Q: The target is an HPt domain-containing protein from Gammaproteobacteria: MFNNMKQLDTELLVGYIDNLGVDVVRQMLALYIEQSQIYLDDIAETVENENQSGWQEACHKMKGAAGSVGLSVVHQQLVQVEKSTDEWPRKREYLALLKHENQLSITTFETWLDSQ
The starting design is a 66-residue minibinder: SLSLKEVIVKFIKEVGDDEGNEEYENVDEDEVTDDDLIEILEDVAENSKDPIFVLAAKELLKKLKQ

In silico complex, binder last:
């Protein structure tokens, strides 16, 4: 249908695998799963409190984590929304989309990694 | 696939972008020495608050020092 951005930066991830081994990359994924949930909970709290600076800070942290493990779509969504000044109901929609994509990207990463 | 040096430089640039360190973000792969990379990776491993960066920096540092 569409020619979508790849969910995974496989050049980076293959680079990690070739140089560090699959076990290290599995550890990086495990840390990302834990950290991304913390950041998503932080973002949700900023939506409840209508805290713009908190929104930007929490989105920025998750953006860094996503970039470090090559989750390109999650990273791009965060680039698009981090500095948004849209109304809070709209930001709640951004958060829902981000949660959805994060879950899909983690599943894709797990499946891809198992095939390596 | 990326060589070890290429992976390290890409990693350092991502740390620099995320943590607001222009020096790391702008590392020049053609000019940077292994000693420079060691120093940067040691800084990231000791000082970054992102556990993923800390893990990756420690593992990359081990490989670079082999």
Where do they meet?

A: On a mostly helical surface of the target. The binder's N-terminal loop and helix 1 lie along the target's stretch from D9 to N19 and reach H60 and G64. Binder helix 4 covers a largely hydrophobic patch that includes target L20, M28, L31 and Y32. All structures and binding outcomes here are computational estimates, and none has been measured.

Q: Each round alters the parent, the best design so far. What does the substitution S3T do?

A: Binder S3, in the opening loop, only grazes target N19. Binding is predicted to stay about the same, so the parent stands. Threonine grazes N19 too, and its extra methyl group apparently finds little to rest against.

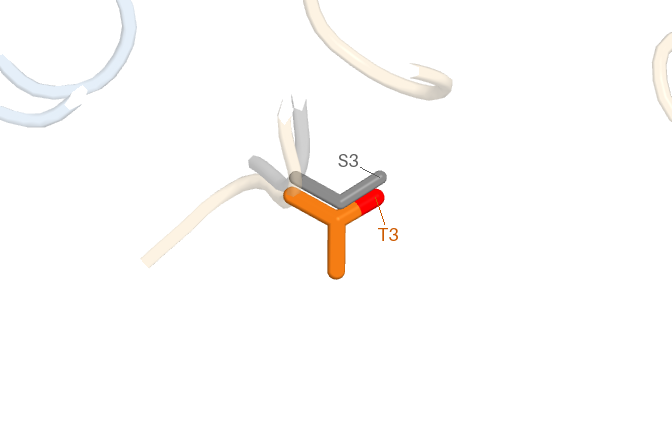
Binder S3T, with the old side chain gray and the new one orange; target residues, blue in the close-ups, are too distant to appear here. Each close-up shows one of several predicted models, with close polar atoms joined by dashes; the text follows the consensus of the predictions, so the two can differ.

Q: And D17V, in helix 1?

A: Binder D17 has only a glancing contact with target H60. The prediction is essentially unchanged, and aspartate stays. Valine makes no lasting contact, and binder D18 loses its hydrogen bond to the backbone of target G64, which suggests that this bond matters little.

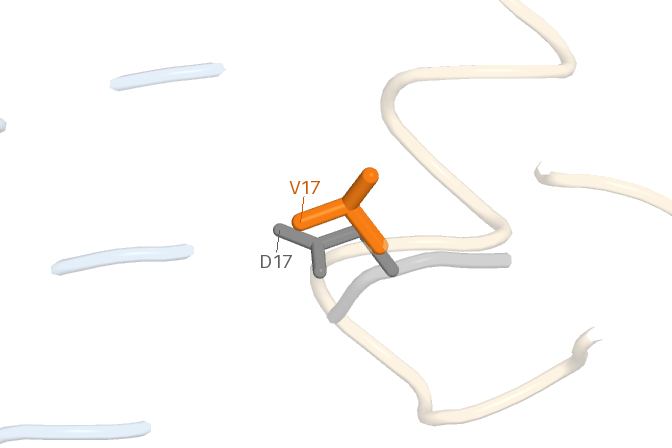
Binder D17V, with no target residue near enough to show.

Q: What about L4Y?

A: Binder L4, in helix 1, rests against target N19 and hydrogen-bonds to it through the backbone. Tyrosine is predicted to impair binding severely and is dropped. It still meets N19, but the backbone bonds from binder positions 2 and 4 to that residue disappear, as does the bond from binder D18 to target G64. The bulky ring may shift how the helix sits.

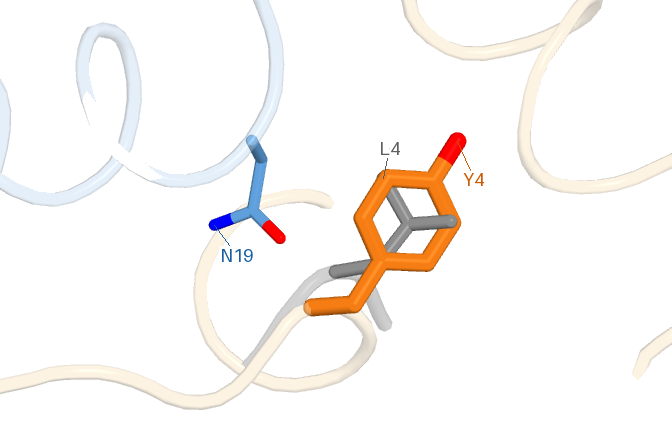
Binder L4Y beside target N19.

Q: How does L2K fare?

A: Binder L2, in the loop, lies against target E11, with its backbone bonded to target N19. The substitution is predicted to impair binding, so leucine remains. Lysine preserves both interactions and adds a salt bridge to E11, so the contacts don't explain the loss. Possibly an exposed charge pair is worth less than leucine's nonpolar packing.

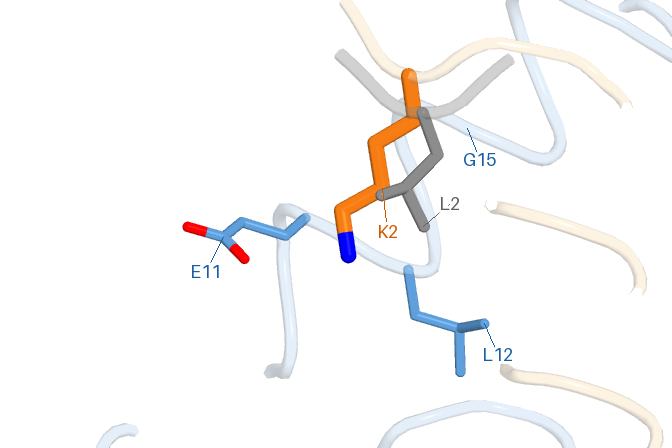
Binder L2K with target E11, L12 and G15.

Q: What happens with D50E?

A: Binder D50, in the loop before helix 4, just brushes target G64 and A65. Glutamate is predicted to improve binding, and this design becomes the parent. E50 hydrogen-bonds to target Y39, probably because the extra methylene lets its carboxylate reach the tyrosine hydroxyl. Binder E14 also settles against target S68, and binder F53 against target G64.

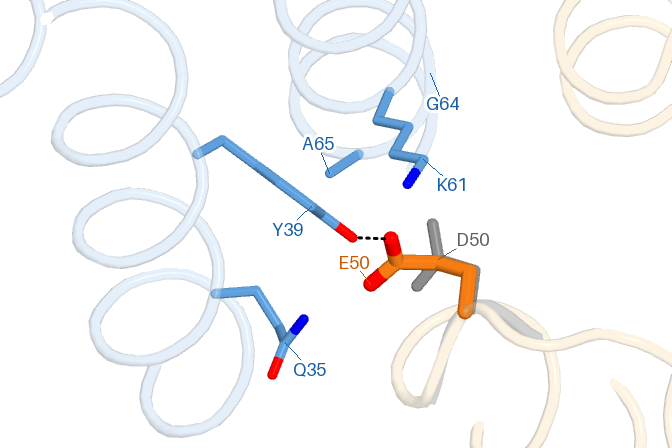
Binder D50E among target Q35, Y39, K61, G64 and A65.

Q: On that parent, what does L4N do?

A: Here binder L4 simply leans on target N19. Asparagine is predicted to impair binding and is not kept. It still touches N19, but binder L2 loses its backbone bond to that residue. Since both a larger aromatic and a small polar side chain do worse, leucine's size and aliphatic character seem to suit this spot.

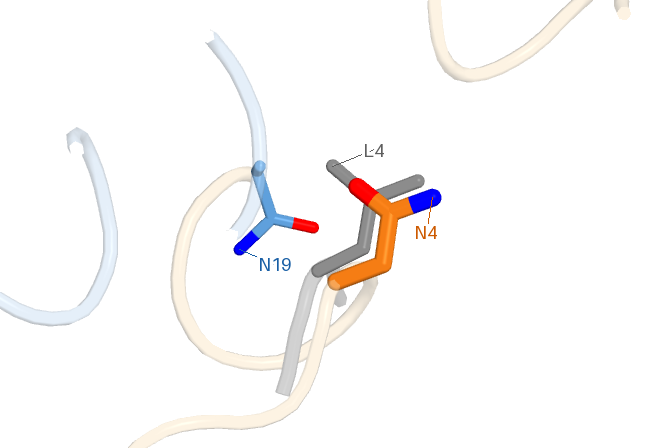
Binder L4N next to target N19.

Q: And L2E?

A: Binder L2 still sits against target E11 and bonds to target N19 through its backbone. This round is predicted to impair binding, leaving the parent in place. Glutamate holds those contacts but brings a negative charge close to E11, and binder K10 loses its salt bridge to target D9. Repulsion may contribute, but with both charges faring poorly, losing leucine's hydrophobic surface is the likelier common cause.

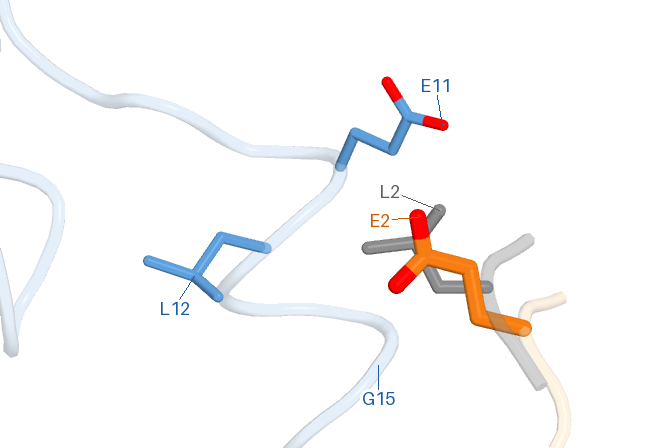
Binder L2E with target E11, L12 and G15.

Q: What comes of K63E, in the binder's helix 4?

A: Binder K63 lies against target N19. Reversing the charge has little effect on predicted binding, and lysine is retained. Glutamate makes the same contact, which probably depends more on the side chain's methylene groups than on its charged tip.

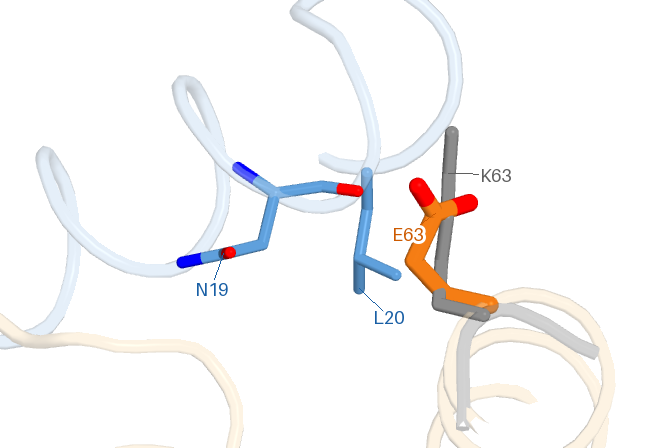
Binder K63E near target N19 and L20.

Q: And K63L at the same position?

A: The lysine being replaced again touches target N19. Leucine is predicted to impair binding, so it is discarded. It reaches target L20 as well as N19, and the contacts alone offer no explanation. Perhaps this position near the binder's end prefers a long side chain with a water-friendly tip, as lysine and glutamate both have.

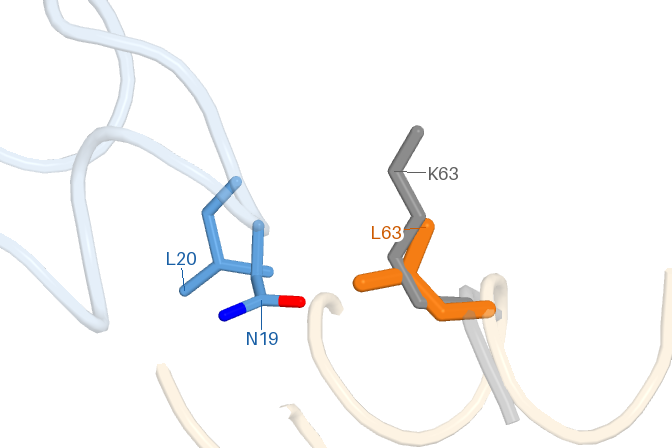
Binder K63L near target N19 and L20.

Q: What does I52L do?

A: Binder I52, early in helix 4, nestles among target L31, Y32, A65 and V69. Predicted binding holds level, and isoleucine stays. Leucine keeps those neighbours and adds target M28, so the hydrophobic patch seems to accept either branching pattern.

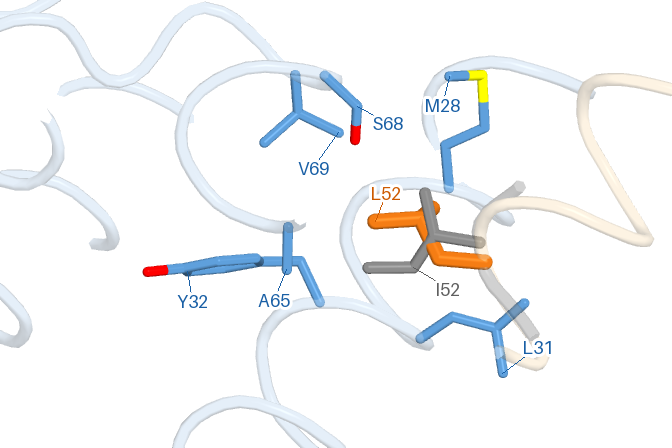
Binder I52L amid target M28, L31, Y32, A65, S68 and V69.

Q: How about L55S?

A: Binder L55, a turn further along, covers target Q27, M28 and L31. No real change in binding is predicted, and the parent carries on. Serine only skims L31, while binder I52 picks up target Q35 and binder K63 picks up target L20. Those gains may compensate, or L55 may contribute less than its contacts suggest.

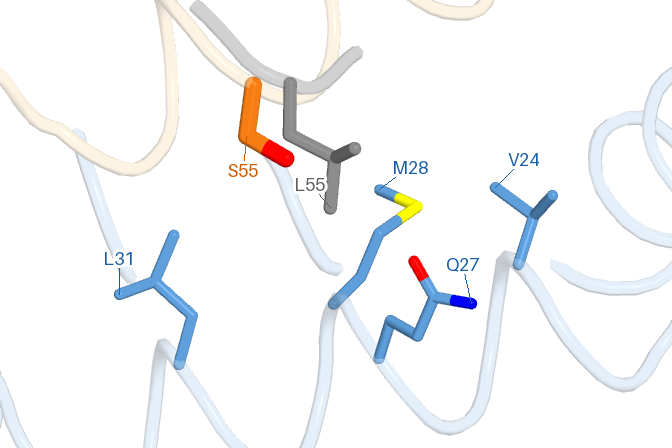
Binder L55S facing target V24, Q27, M28 and L31.

Q: Back in helix 1, what about E14D?

A: Binder E14 rests on target G67 and S68. The substitution is predicted to be roughly neutral and is not adopted. The shorter aspartate has no persistent contact with the target, while binder K63 gains one with target L20. Glutamate's contacts here therefore seem to be worth little.

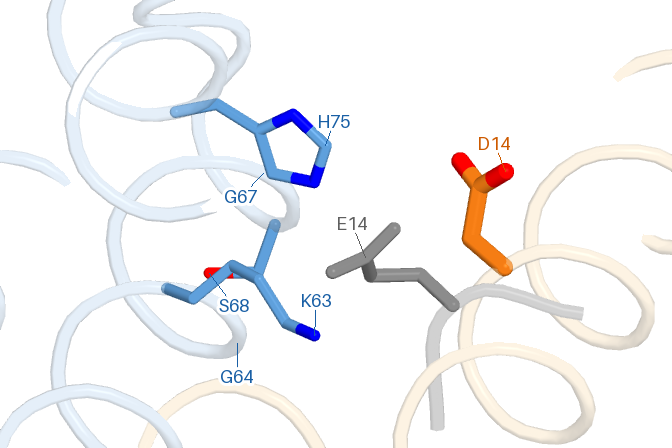
Binder E14D with target K63, G64, G67, S68 and H75.

Q: And E14Y?

A: This replaces the same glutamate over target G67 and S68. Tyrosine is predicted to improve binding and joins E50 in the new parent. It covers both residues and extends to target H75. Glycine leaves the helix surface open, so a flat ring plausibly fits where the acidic side chains offer little. Elsewhere, binder I52 gains target Q35 and cedes target A65 to binder F53. Binder L2 also loses its backbone bond to target N19, so that loss alone is unlikely to explain the results at position 4.

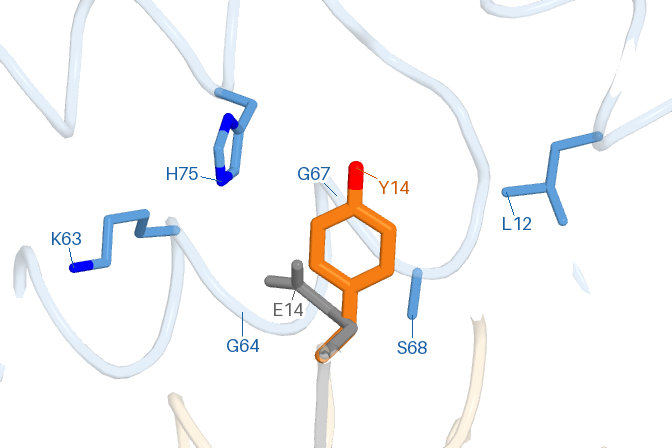
Binder E14Y with target L12, K63, G64, G67, S68 and H75.

Q: What does I52L do with Y14 in place?

A: Binder I52 now touches target L31, Y32 and Q35. Once more, predicted binding hardly moves, and isoleucine is kept. Leucine meets target M28, Y32, A65 and V69, and binder D18 forms a salt bridge as it closes on target K61. The two packing arrangements appear about equally good.

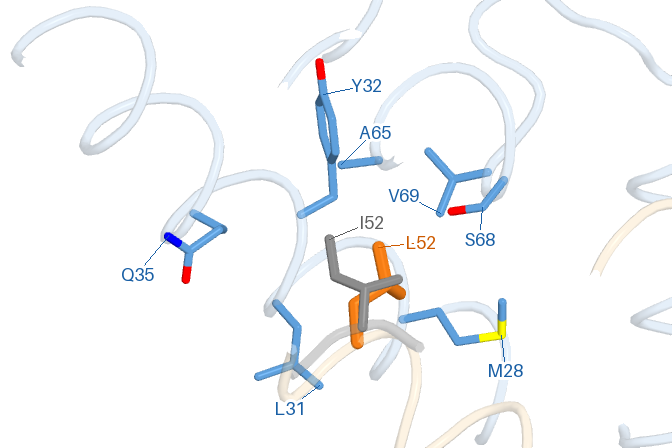
Binder I52L surrounded by target M28, L31, Y32, Q35, A65, S68 and V69.

Q: What is the result of D17Y?

A: In this parent, binder D17 has a backbone hydrogen bond to target H60 and a salt bridge to target K63. Tyrosine is predicted to impair binding greatly, so aspartate remains. The new side chain lies against target K63 and hydrogen-bonds to it, but the charge pair and the H60 bond are gone. Binder I52 also loses target Q35, and binder F53 loses target A65. Lost charge, added bulk or both could be responsible; valine's neutral result comes from a parent without that salt bridge.

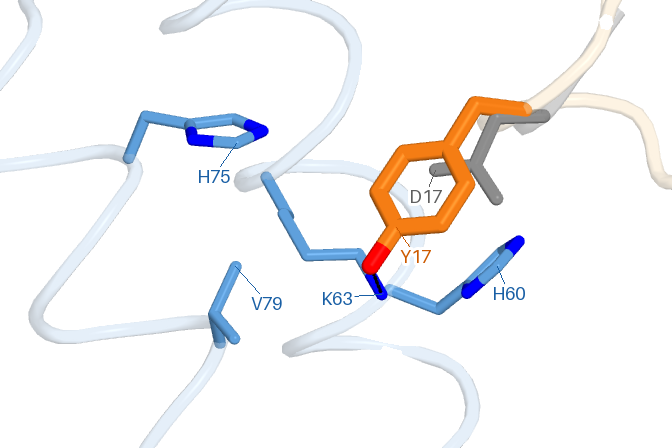
Binder D17Y with target H60, K63, H75 and V79.

Q: And P51G?

A: Binder P51 begins helix 4, against target L31 and Q35. Binding is expected to be much the same, and proline stays. Glycine keeps only a faint contact with L31, and binder I52 loses Q35, while binder D18 gains packing and a salt bridge with target K61. These shifts may cancel out.

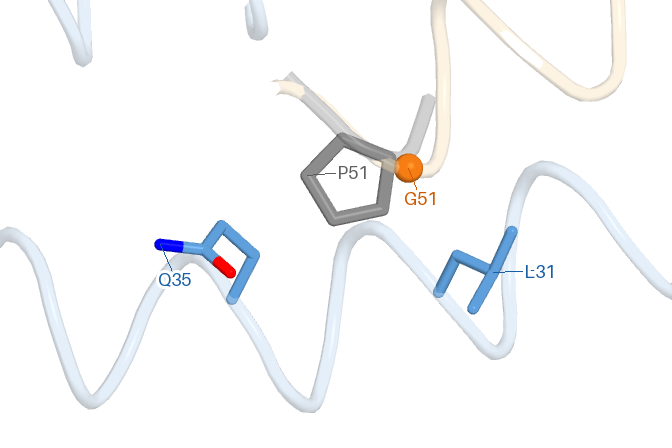
Binder P51G beside target L31 and Q35.

Q: What happens with E50Y?

A: Binder E50 both touches target Y39 and hydrogen-bonds to it. The substitution is predicted to impair binding sharply, and the parent is unchanged. Tyrosine lies against target Y39 and K61 without making that bond, and binder I52 slips from target Q35. A rigid ring probably cannot place its polar group where the flexible glutamate does.

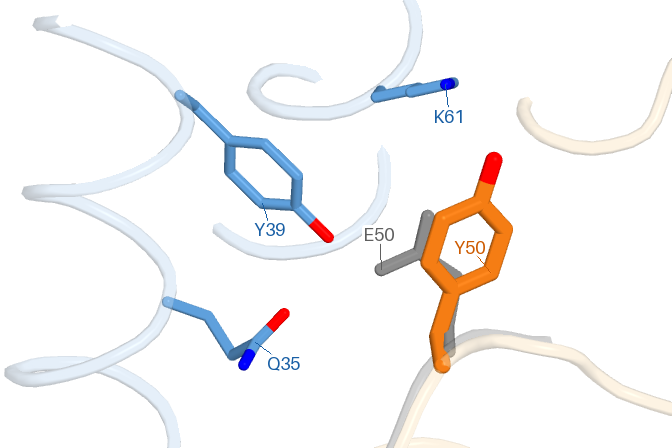
Binder E50Y with target Q35, Y39 and K61.

Q: Which design is best overall?

A: The one carrying D50E and E14Y, which together are predicted to improve binding greatly over the start, with a confidently modelled interface. Its sequence is: SLSLKEVIVKFIKYVGDDEGNEEYENVDEDEVTDDDLIEILEDVAENSKEPIFVLAAKELLKKLKQ

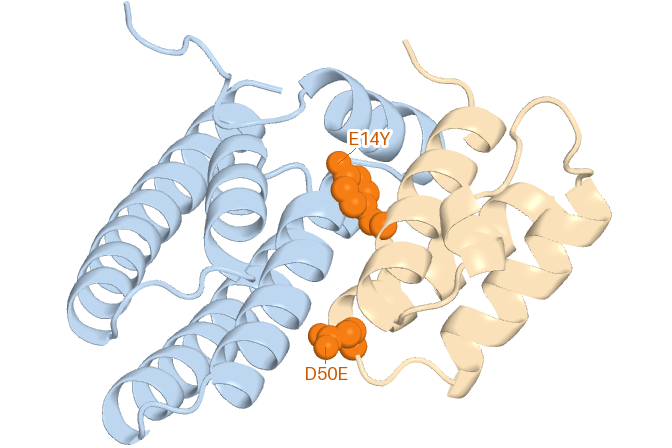
The final complex, with the target pale blue, the binder pale orange and the substituted binder side chains Y14 and E50 as orange spheres.

Q: So what does this target want from a binder?

A: The predictions favor glutamate at binder position 50, long enough to hydrogen-bond to target Y39, and tyrosine at 14, spanning target G67, S68 and H75. They also favor keeping leucine at binder positions 2 and 4, against target E11, L12 and N19, and aspartate at 17, paired with target K63.

Binder helix 4 supplies hydrophobic packing with some latitude. Isoleucine and leucine serve equally at 52, and positions 51 and 55 each tolerate a smaller residue. Binder V7, K10, F53, A56, E59 and L60 also line the interface, but their preferences are untested.

The predictions argue against tyrosine at binder positions 4, 17 and 50, asparagine at 4, either charge at 2, and leucine at 63, where lysine or glutamate does better. An added contact or salt bridge is not enough on its own to improve predicted binding.